# Side chains at a nanobody interface with a DinB superfamily protein

The target, a DinB superfamily protein from Bacteroidota: MLGTEFKEQAIYRMEESRKRVLACLDLVPEERIWEQPNPALNSIGNLVLHLCGNITQYILTTLGGAADHRNRDAEFSTRGGKNRAELKTVFDSVLQQSINRIASATDQELALVKSVQVYELTGIGIILHVTEHLSYHTGQIALLTKLITAEDLGFYKGLDLNKKHQ

The starting nanobody: QVQLVESGGGLVQAGGSLRLSCAASGYIDGIYTMGWYRQAPGKERELVAGIFTDNGFTYYADSVKGRFTISRDNAKNTVYLQMNSLKPEDTAVYYCAARSPGGGGLKYWGQGTQVTVSS

Backbone model:
């Protein structure tokens, strides 16, 4: 049951980030999606492609056994080509496939060490990395979205986050 | 407290279909996810499918993807599992489960419904 709990928690957090990225993409003007705010920053489009590449490589390739076709450099050098709808479709598809693959992971797979990039990670390590990395870049996308739009994103609207428990 | 009641299990020939239902009652306002699990004899309980109550996002174990569909009737607080192209390997007790806020909070279980797929 511990492995099942771990997978369900990871799925919950990945779905939380999925909703947030899609909401940001809905708010950002089309013409600003590929904009680099300055030369040291990646665009929202870059960050979405990067998330897709990372999640695909870690979950679908390394955990799931699919062929590795990632071109990481292209995620950061791309300056256009996909519009809002196309980015949402690719991102949603990657998240859906990856959440399904996490749901299928066995206890043996969670414990098994595999190589990805320069790292050696268990299935737990792979899933934890993806969950954390997705949240990290979701935060960057949300920050850029607020800089561009000046909108409150409302991620916690209606929740009493001051509630305490004994 | 949340109470979950499954129904719709039974005996079916391989290649056939069944639809499971899970009705939730009690303090249900806090439920964020509902899902189906199964336990075959001598095996651990495994996730089959899940659904998020706020936006209807679904996910499936690979072993059932394309054959099973999870859905929810929000008005009735009922979750369904449509099981098509059933295989003997799908034979198990099927359990409904629900989670409270935060995705990792309280987890409630039904009593289970038997599904038997004969070859």
């Amino acid at each position: 049951m511990l492995g099942t709990e771990f997978k369900e928690q990871a799925i919950y957090r990945m779905e939380e980030s999925r909703k947030r990225v899609l909401a940001c993409l809905d708010l950002v003007p089309e013409e600003r999606i590929w904009e680099q705010p300055n030369p040291a920053l990646n665009s929202i489009g870059n960050l979405v492609l990067h998330l897709c590449g990372n999640i695909t490589q870690y979950i679908l390739t390394t955990l799931g056994g699919a062929a590795d076709h990632r071109n990481r450099d292209a995620e950061f050098s791309t300056r256009g080509g996909k519009n809002r709808a196309e980015l949402k479709t690719v991102f949603d598809s990657v998240l859906q496939q990856s959440i399904n693959r996490i749901a299928s992971a066995t206890d043996q797979e969670l414990a098994l060490v595999k190589s990805v990039q320069v790292y050696e990670l268990t299935g737990i390590g792979i899933i934890l990395h993806v969950t954390e990395h997705l949240s990290y870049h979701t935060g960057q996308i949300a920050l850029l979205t607020k800089l561009i739009t000046a909108e409150d994103l409302g991620f916690y609207k209606g929740l009493d986050l001051n509630k305490k428990h004994q | 407290q949340v109470q979950l009641v499954e129904s719709g299990g039974g005996l079916v020939q391989a290649g056939g279909s069944l639809r499971l239902s899970c009705a939730a009652s009690g303090y249900i306002d806090g439920i964020y996810t509902m899902g189906w699990y199964r336990q075959a004899p001598g095996k651990e309980r495994e996730l089959v499918a899940g659904i998020f109550t706020d936006n209807g996002f679904t996910y499936y174990a690979d072993s059932v993807k394309g054959r099973f569909t999870i859905s929810r009737d929000n008005a009735k607080n009922t979750v369904y599992l449509q099981m098509n192209s059933l295989k003997p390997e799908d034979t198990a007790v099927y359990y409904c489960a629900a989670r409270s806020p935060g995705g990792g909070g309280l987890k409630y279980w039904g009593q289970g419904t038997q599904v038997t797929v004969s070859s």

The site is largely helical, mixing charged target residues (E5, E8, E15, K19) with hydrophobic ones (I11, Y12, I99). Numbering runs sequentially along each chain, without an antibody scheme. All structures and outcomes are computed predictions, with no laboratory measurement behind them.

Every replacement is in the binder. Each variant is built on and compared with the reference, the best design so far.

## F57M/K107R

Problem: F57 in CDR2 rests against target E15, R18, Q96 and I99, while K107 in CDR3 pairs with target E8. Would you expect F57M/K107R to help engagement?

Solution: No, it should hinder engagement. R107 adds a salt bridge to target E5, but M57 loses R18 and Q96, and binder T58 loses its backbone hydrogen bond to Q96. These losses may outweigh the gain, though neither replacement can be blamed individually.

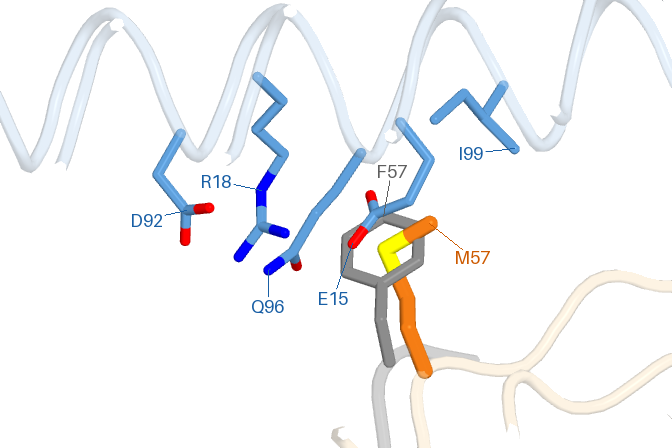
F57M near target E15, R18, Q96 and I99, with the old side chain gray, the new orange and target residues blue. Only one of the repeated predictions is pictured each time, with dashes for its possible hydrogen bonds; the text counts only contacts that most of the models share.

## Y59L

Problem: Y59 in CDR2 lies against target I11 and I99. Is Y59L likely to strengthen binding?

Solution: No, it probably weakens it greatly, and no reliable complex emerges. Leucine is hydrophobic too, but may lack the ring's reach and breadth.

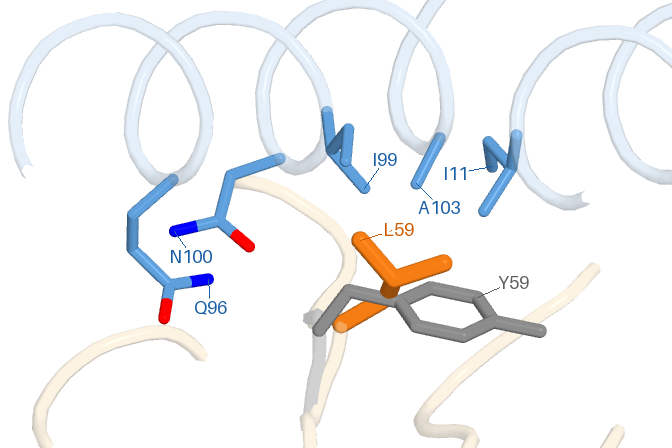
Y59L on the reference pose, near target I11 and I99.

## Y32S/P101R

Problem: Y32 in CDR1 contacts target Y12, while P101 in CDR3 has no stable partner. Determine whether predicted binding rises after Y32S/P101R.

Solution: Yes, it rises, and this variant becomes the reference. S32 only grazes Y12, and R101 has no stable partner either. Elsewhere, target E8 loses its salt bridge with binder K107 but gains packing from L47 and a hydrogen bond from Y59. The binder's G102 backbone also bonds to target R13. Removing a bulky ring, a rigid proline or both may let the loops settle differently.

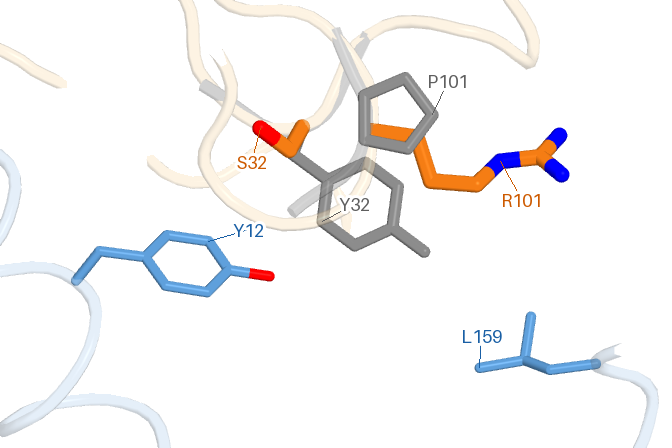
Y32S/P101R near target Y12 and L159.

## Y59T/G103Q

Problem: Y59 now hydrogen-bonds to target E8 while covering I11 and I99. The backbone of G103 in CDR3 bonds to target Q9. Would you expect Y59T/G103Q to help?

Solution: No, it should hinder engagement severely, with no dependable pose. Threonine may be too short to replace tyrosine, and glutamine may crowd the loop.

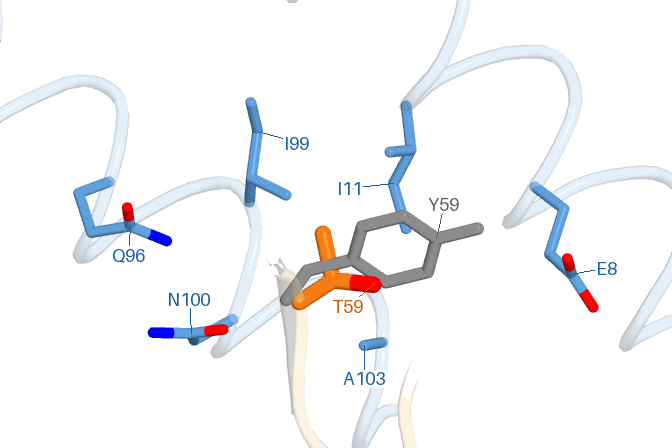
Y59T on the reference pose, near target E8, I11 and I99.

## G104N

Problem: G104 in CDR3 just brushes target Q9. Is G104N likely to strengthen binding?

Solution: No, it probably weakens it. N104 finds no lasting contact. Target E8 regains binder K107 but loses the Y59 hydrogen bond and packing from L47 and R99. Glycine may permit a loop shape that supports those contacts.

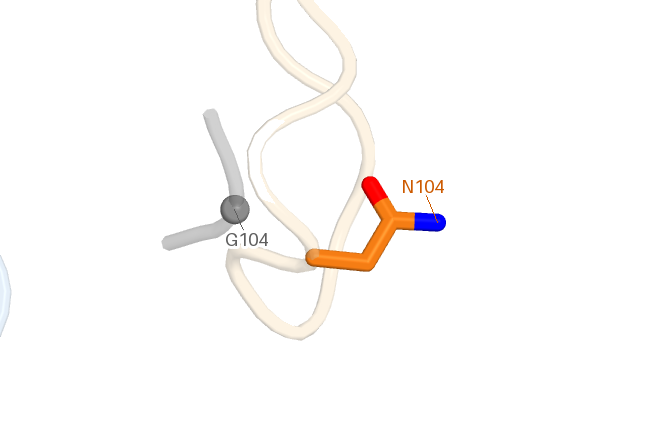
G104N, with the old binder laid onto the new pose and no target residue close enough to draw.

## F57W/G103D

Problem: F57 covers target E15, R18, Q96 and I99, and G103 bonds to target Q9. Determine whether predicted binding rises after F57W/G103D.

Solution: No, it falls steeply, and the binder cannot be placed reliably. Tryptophan may be too large, or aspartate unwelcome near the target's acidic E5 and E8.

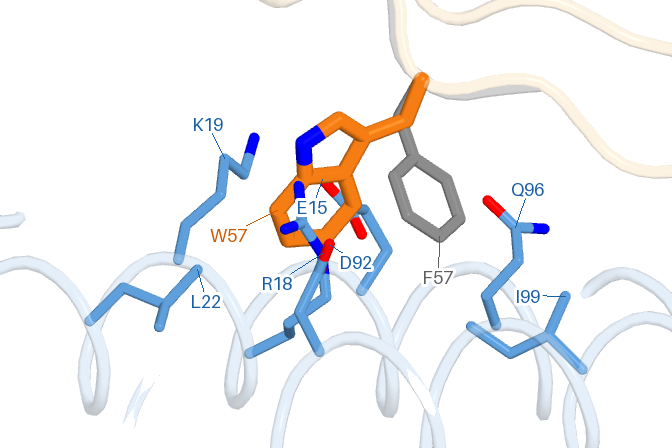
F57W on the reference pose, near target E15, R18, Q96 and I99.

## Y59L in the S32/R101 background

Problem: In this reference, Y59 contacts target E8 as well as I11 and I99. Would you expect Y59L to help here?

Solution: No, it should greatly hinder engagement, again leaving no credible pose. Leucine cannot supply the hydrogen bond, but its earlier failure, before that bond appeared, suggests the ring itself matters.

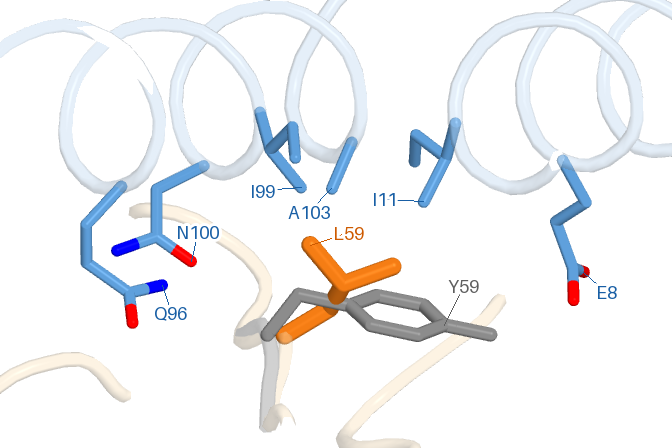
Y59L on the reference pose, near target E8, I11 and I99.

## F57M

Problem: F57 still meets target E15, R18, Q96 and I99. Is F57M alone likely to strengthen binding?

Solution: Yes, likely, and it becomes the reference. M57 keeps all but R18. Binder Y37 gains packing on target M1, and Y59 shifts its packing from I99 toward E8, while binder T58 and D62 lose backbone bonds to Q96 and S104. Flexible methionine may allow a better overall fit. The earlier F57M/K107R variant had a different background, so it does not prove K107R harmful.

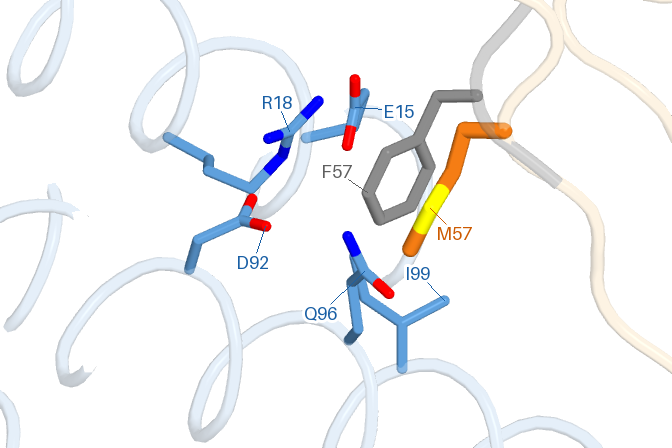
F57M near target E15, R18, Q96 and I99.

## Y59R/G103L/G105Y

Problem: Y59 contacts target E8, I11 and A103. In CDR3, G103 bonds to target Q9 and G105 skims E5. Determine whether predicted binding rises after Y59R/G103L/G105Y.

Solution: No, it falls sharply, with no trustworthy pose. Arginine may suit the hydrophobic patch poorly, and bulky replacements for glycine may distort the loop.

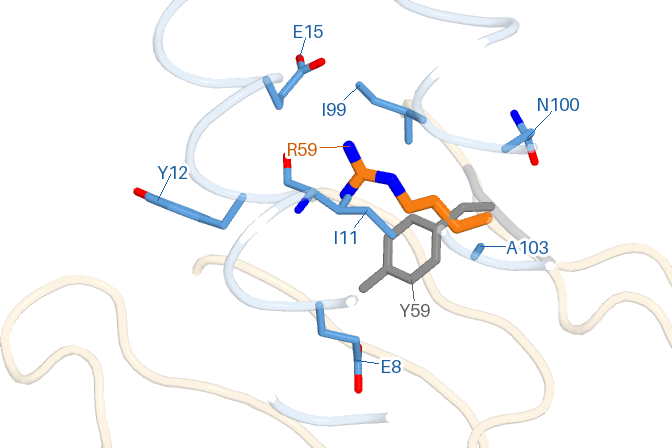
Y59R on the reference pose, near target E8, I11 and A103.

## S32V/D54W

Problem: S32 hardly reaches target Y12, and D54 in CDR2 forms a salt bridge with target K19. Would you expect S32V/D54W to help?

Solution: No, it should hinder engagement. V32 packs against Y12, while W54 touches Y12, E15 and K19 and hydrogen-bonds to E15. The added contact may not repay the lost charge pair.

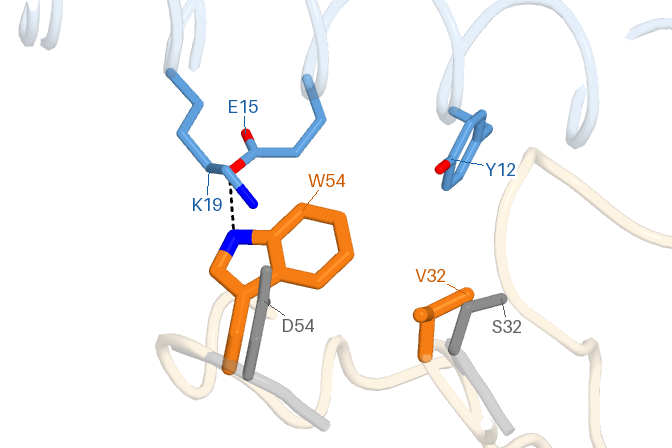
S32V/D54W near target Y12, E15 and K19.

## G104T

Problem: G104 sits at the edge of contact with target Q9. Is G104T likely to strengthen binding?

Solution: No, it probably weakens it drastically, leaving the pose uncertain. Together with G104N, this suggests a need for glycine's backbone freedom, which branched threonine particularly restricts.

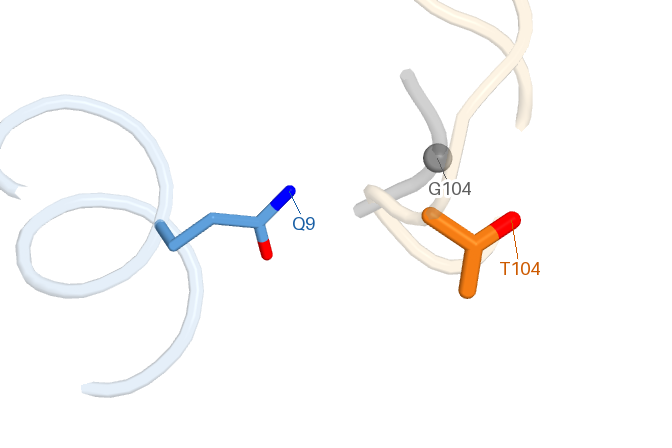
G104T near target Q9.

## D54S/M57R

Problem: D54 pairs with target K19, and M57 lies against target E15, Q96 and I99. Determine whether predicted binding rises after D54S/M57R.

Solution: No, it falls. S54 keeps only a hydrogen bond to K19. R57 forms salt bridges with target E15 and D92, but leaves I99 and approaches the like-charged R18. Repulsion, lost packing or the missing K19 charge pair could each contribute, despite new backbone bonds elsewhere.

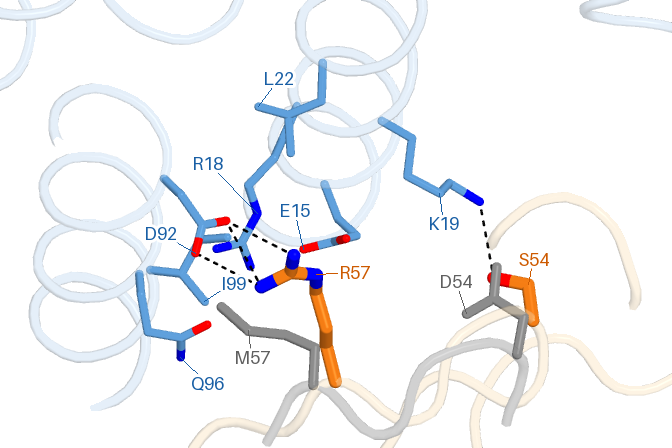
D54S/M57R near target E15, R18, K19 and D92.

## F52R/M57F/Y59E

Problem: F52 in CDR2 covers target I11, Y12 and E15. M57 touches target E15, Q96 and I99, and Y59 touches E8, I11 and A103. Would you expect F52R/M57F/Y59E to help?

Solution: No, it should hinder engagement badly, and no convincing complex forms. Phenylalanine was tolerated at 57 before, so the likelier cause is replacing aromatic rings with charges around I11.

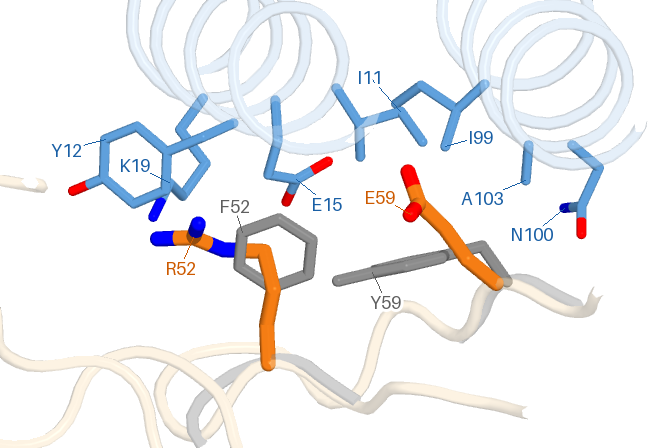
F52R/Y59E on the reference pose, near target I11, Y12 and E15.

## D54Y

Problem: D54 offers a negative charge to target K19. Is D54Y likely to strengthen binding?

Solution: No, it probably weakens it greatly. Y54 packs against target E15 and K19 and hydrogen-bonds to E15, and the binder's G103 backbone gains a bond to target Y12. This lone replacement suggests that such contacts cannot substitute for the salt bridge.

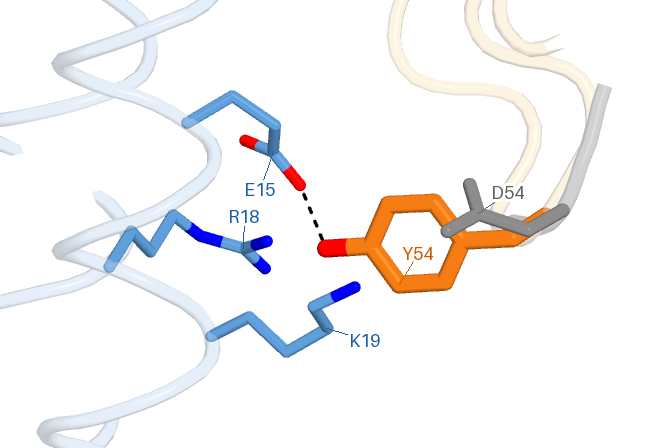
D54Y near target E15, R18 and K19.

## F52W/D54G/T58L

Problem: Within CDR2, F52 covers target I11, Y12 and E15, D54 pairs with K19, and the T58 backbone bonds to N100. Determine whether predicted binding rises after F52W/D54G/T58L.

Solution: No, it falls far, with no reliable placement. Losing aspartate is one plausible cause and crowding by tryptophan another.

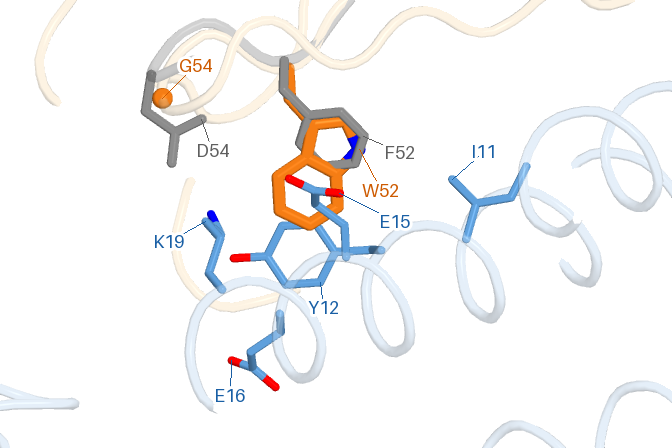
F52W/D54G on the reference pose, near target I11, Y12, E15 and K19.

## S32V/R99Y/G103M

Problem: S32 grazes target Y12. In CDR3, R99 forms salt bridges with target E5 and E8, and G103 bonds to Q9. Would you expect S32V/R99Y/G103M to help?

Solution: No, it should hinder engagement severely, and the pose becomes unreliable. Tyrosine cannot balance the glutamates' charge, though the other replacements may share responsibility.

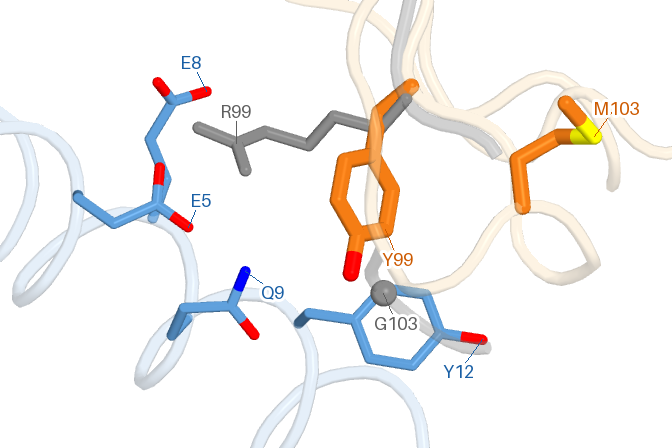
R99Y/G103M on the reference pose, near target E5, E8 and Q9.

## D29E

Problem: D29 in CDR1 makes no persistent target contact. Is D29E likely to strengthen binding?

Solution: No, it is probably neutral, so the reference stays. E29 also lacks a partner, although binder Y59 regains target I99. Keeping the same charge away from the interface plausibly changes little.

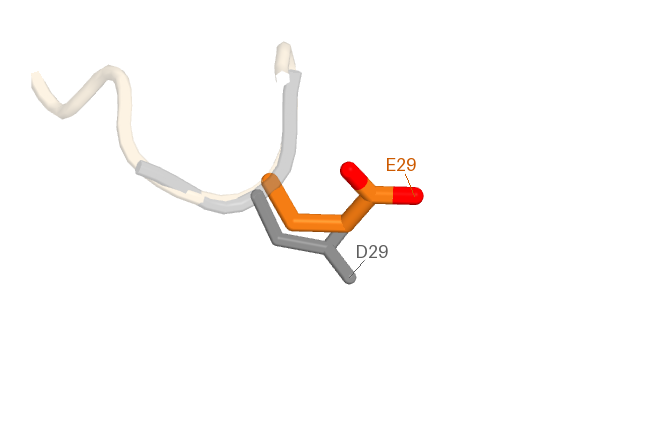
D29E, with no target residue close enough to draw.

## T53I/N55T/S100L

Problem: N55 in CDR2 hydrogen-bonds to target E15, while T53 in CDR2 and S100 in CDR3 lack stable partners. Determine whether predicted binding rises after T53I/N55T/S100L.

Solution: Yes, it rises, and the variant becomes the reference. T55 keeps the E15 bond and adds packing on target K19. Binder Y59 regains I99, while L47 leaves E8. Threonine's hydroxyl and methyl may suit this spot, but I53 and L100, still without steady contacts, could help by shaping the loops.

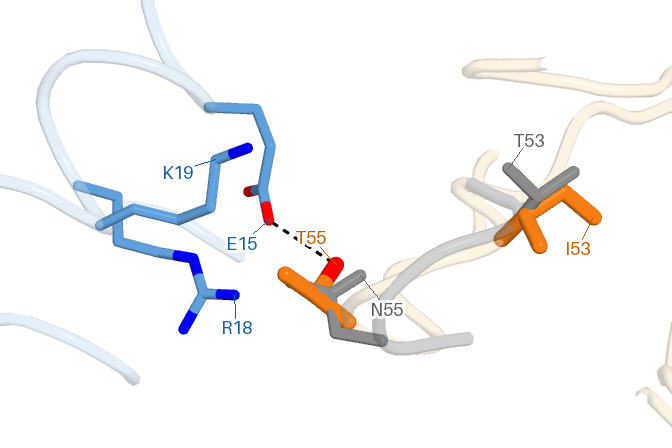
T53I/N55T near target E15, R18 and K19.

## What the predictions favor

The best design overall carries Y32S/T53I/N55T/F57M/S100L/P101R and is predicted to bind far better than the start, with a confident interface.

Its sequence: QVQLVESGGGLVQAGGSLRLSCAASGYIDGISTMGWYRQAPGKERELVAGIFIDTGMTYYADSVKGRFTISRDNAKNTVYLQMNSLKPEDTAVYYCAARLRGGGGLKYWGQGTQVTVSS

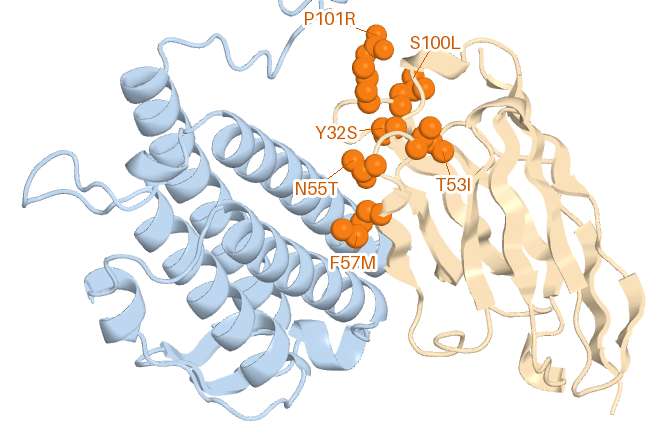
The final complex, with the target pale blue, the binder pale orange and side chains differing from the start as orange spheres.

The predictions favor tyrosine at binder position 59, spanning target I11, I99 and A103 while hydrogen-bonding to E8. Flexible, hydrophobic M57 and aromatic F52 extend this packing, though F52 is never tested alone.

Polar partners surround that core. Binder D54 pairs with target K19, T55 bonds to E15, and R99 meets E5 and E8, with framework Y37 also bonding to E8. In CDR3, G102 and G103 offer their backbones to target Y12, R13 and Q9, and position 104 favors glycine.

Avoid leucine at 59, aromatic replacements for D54 and side chains at 104. Combined variants also caution against charges at 52, 57 or 59, losing R99 and replacing G103. On this target, preserving charge pairs and loop freedom appears to matter more than adding bulk.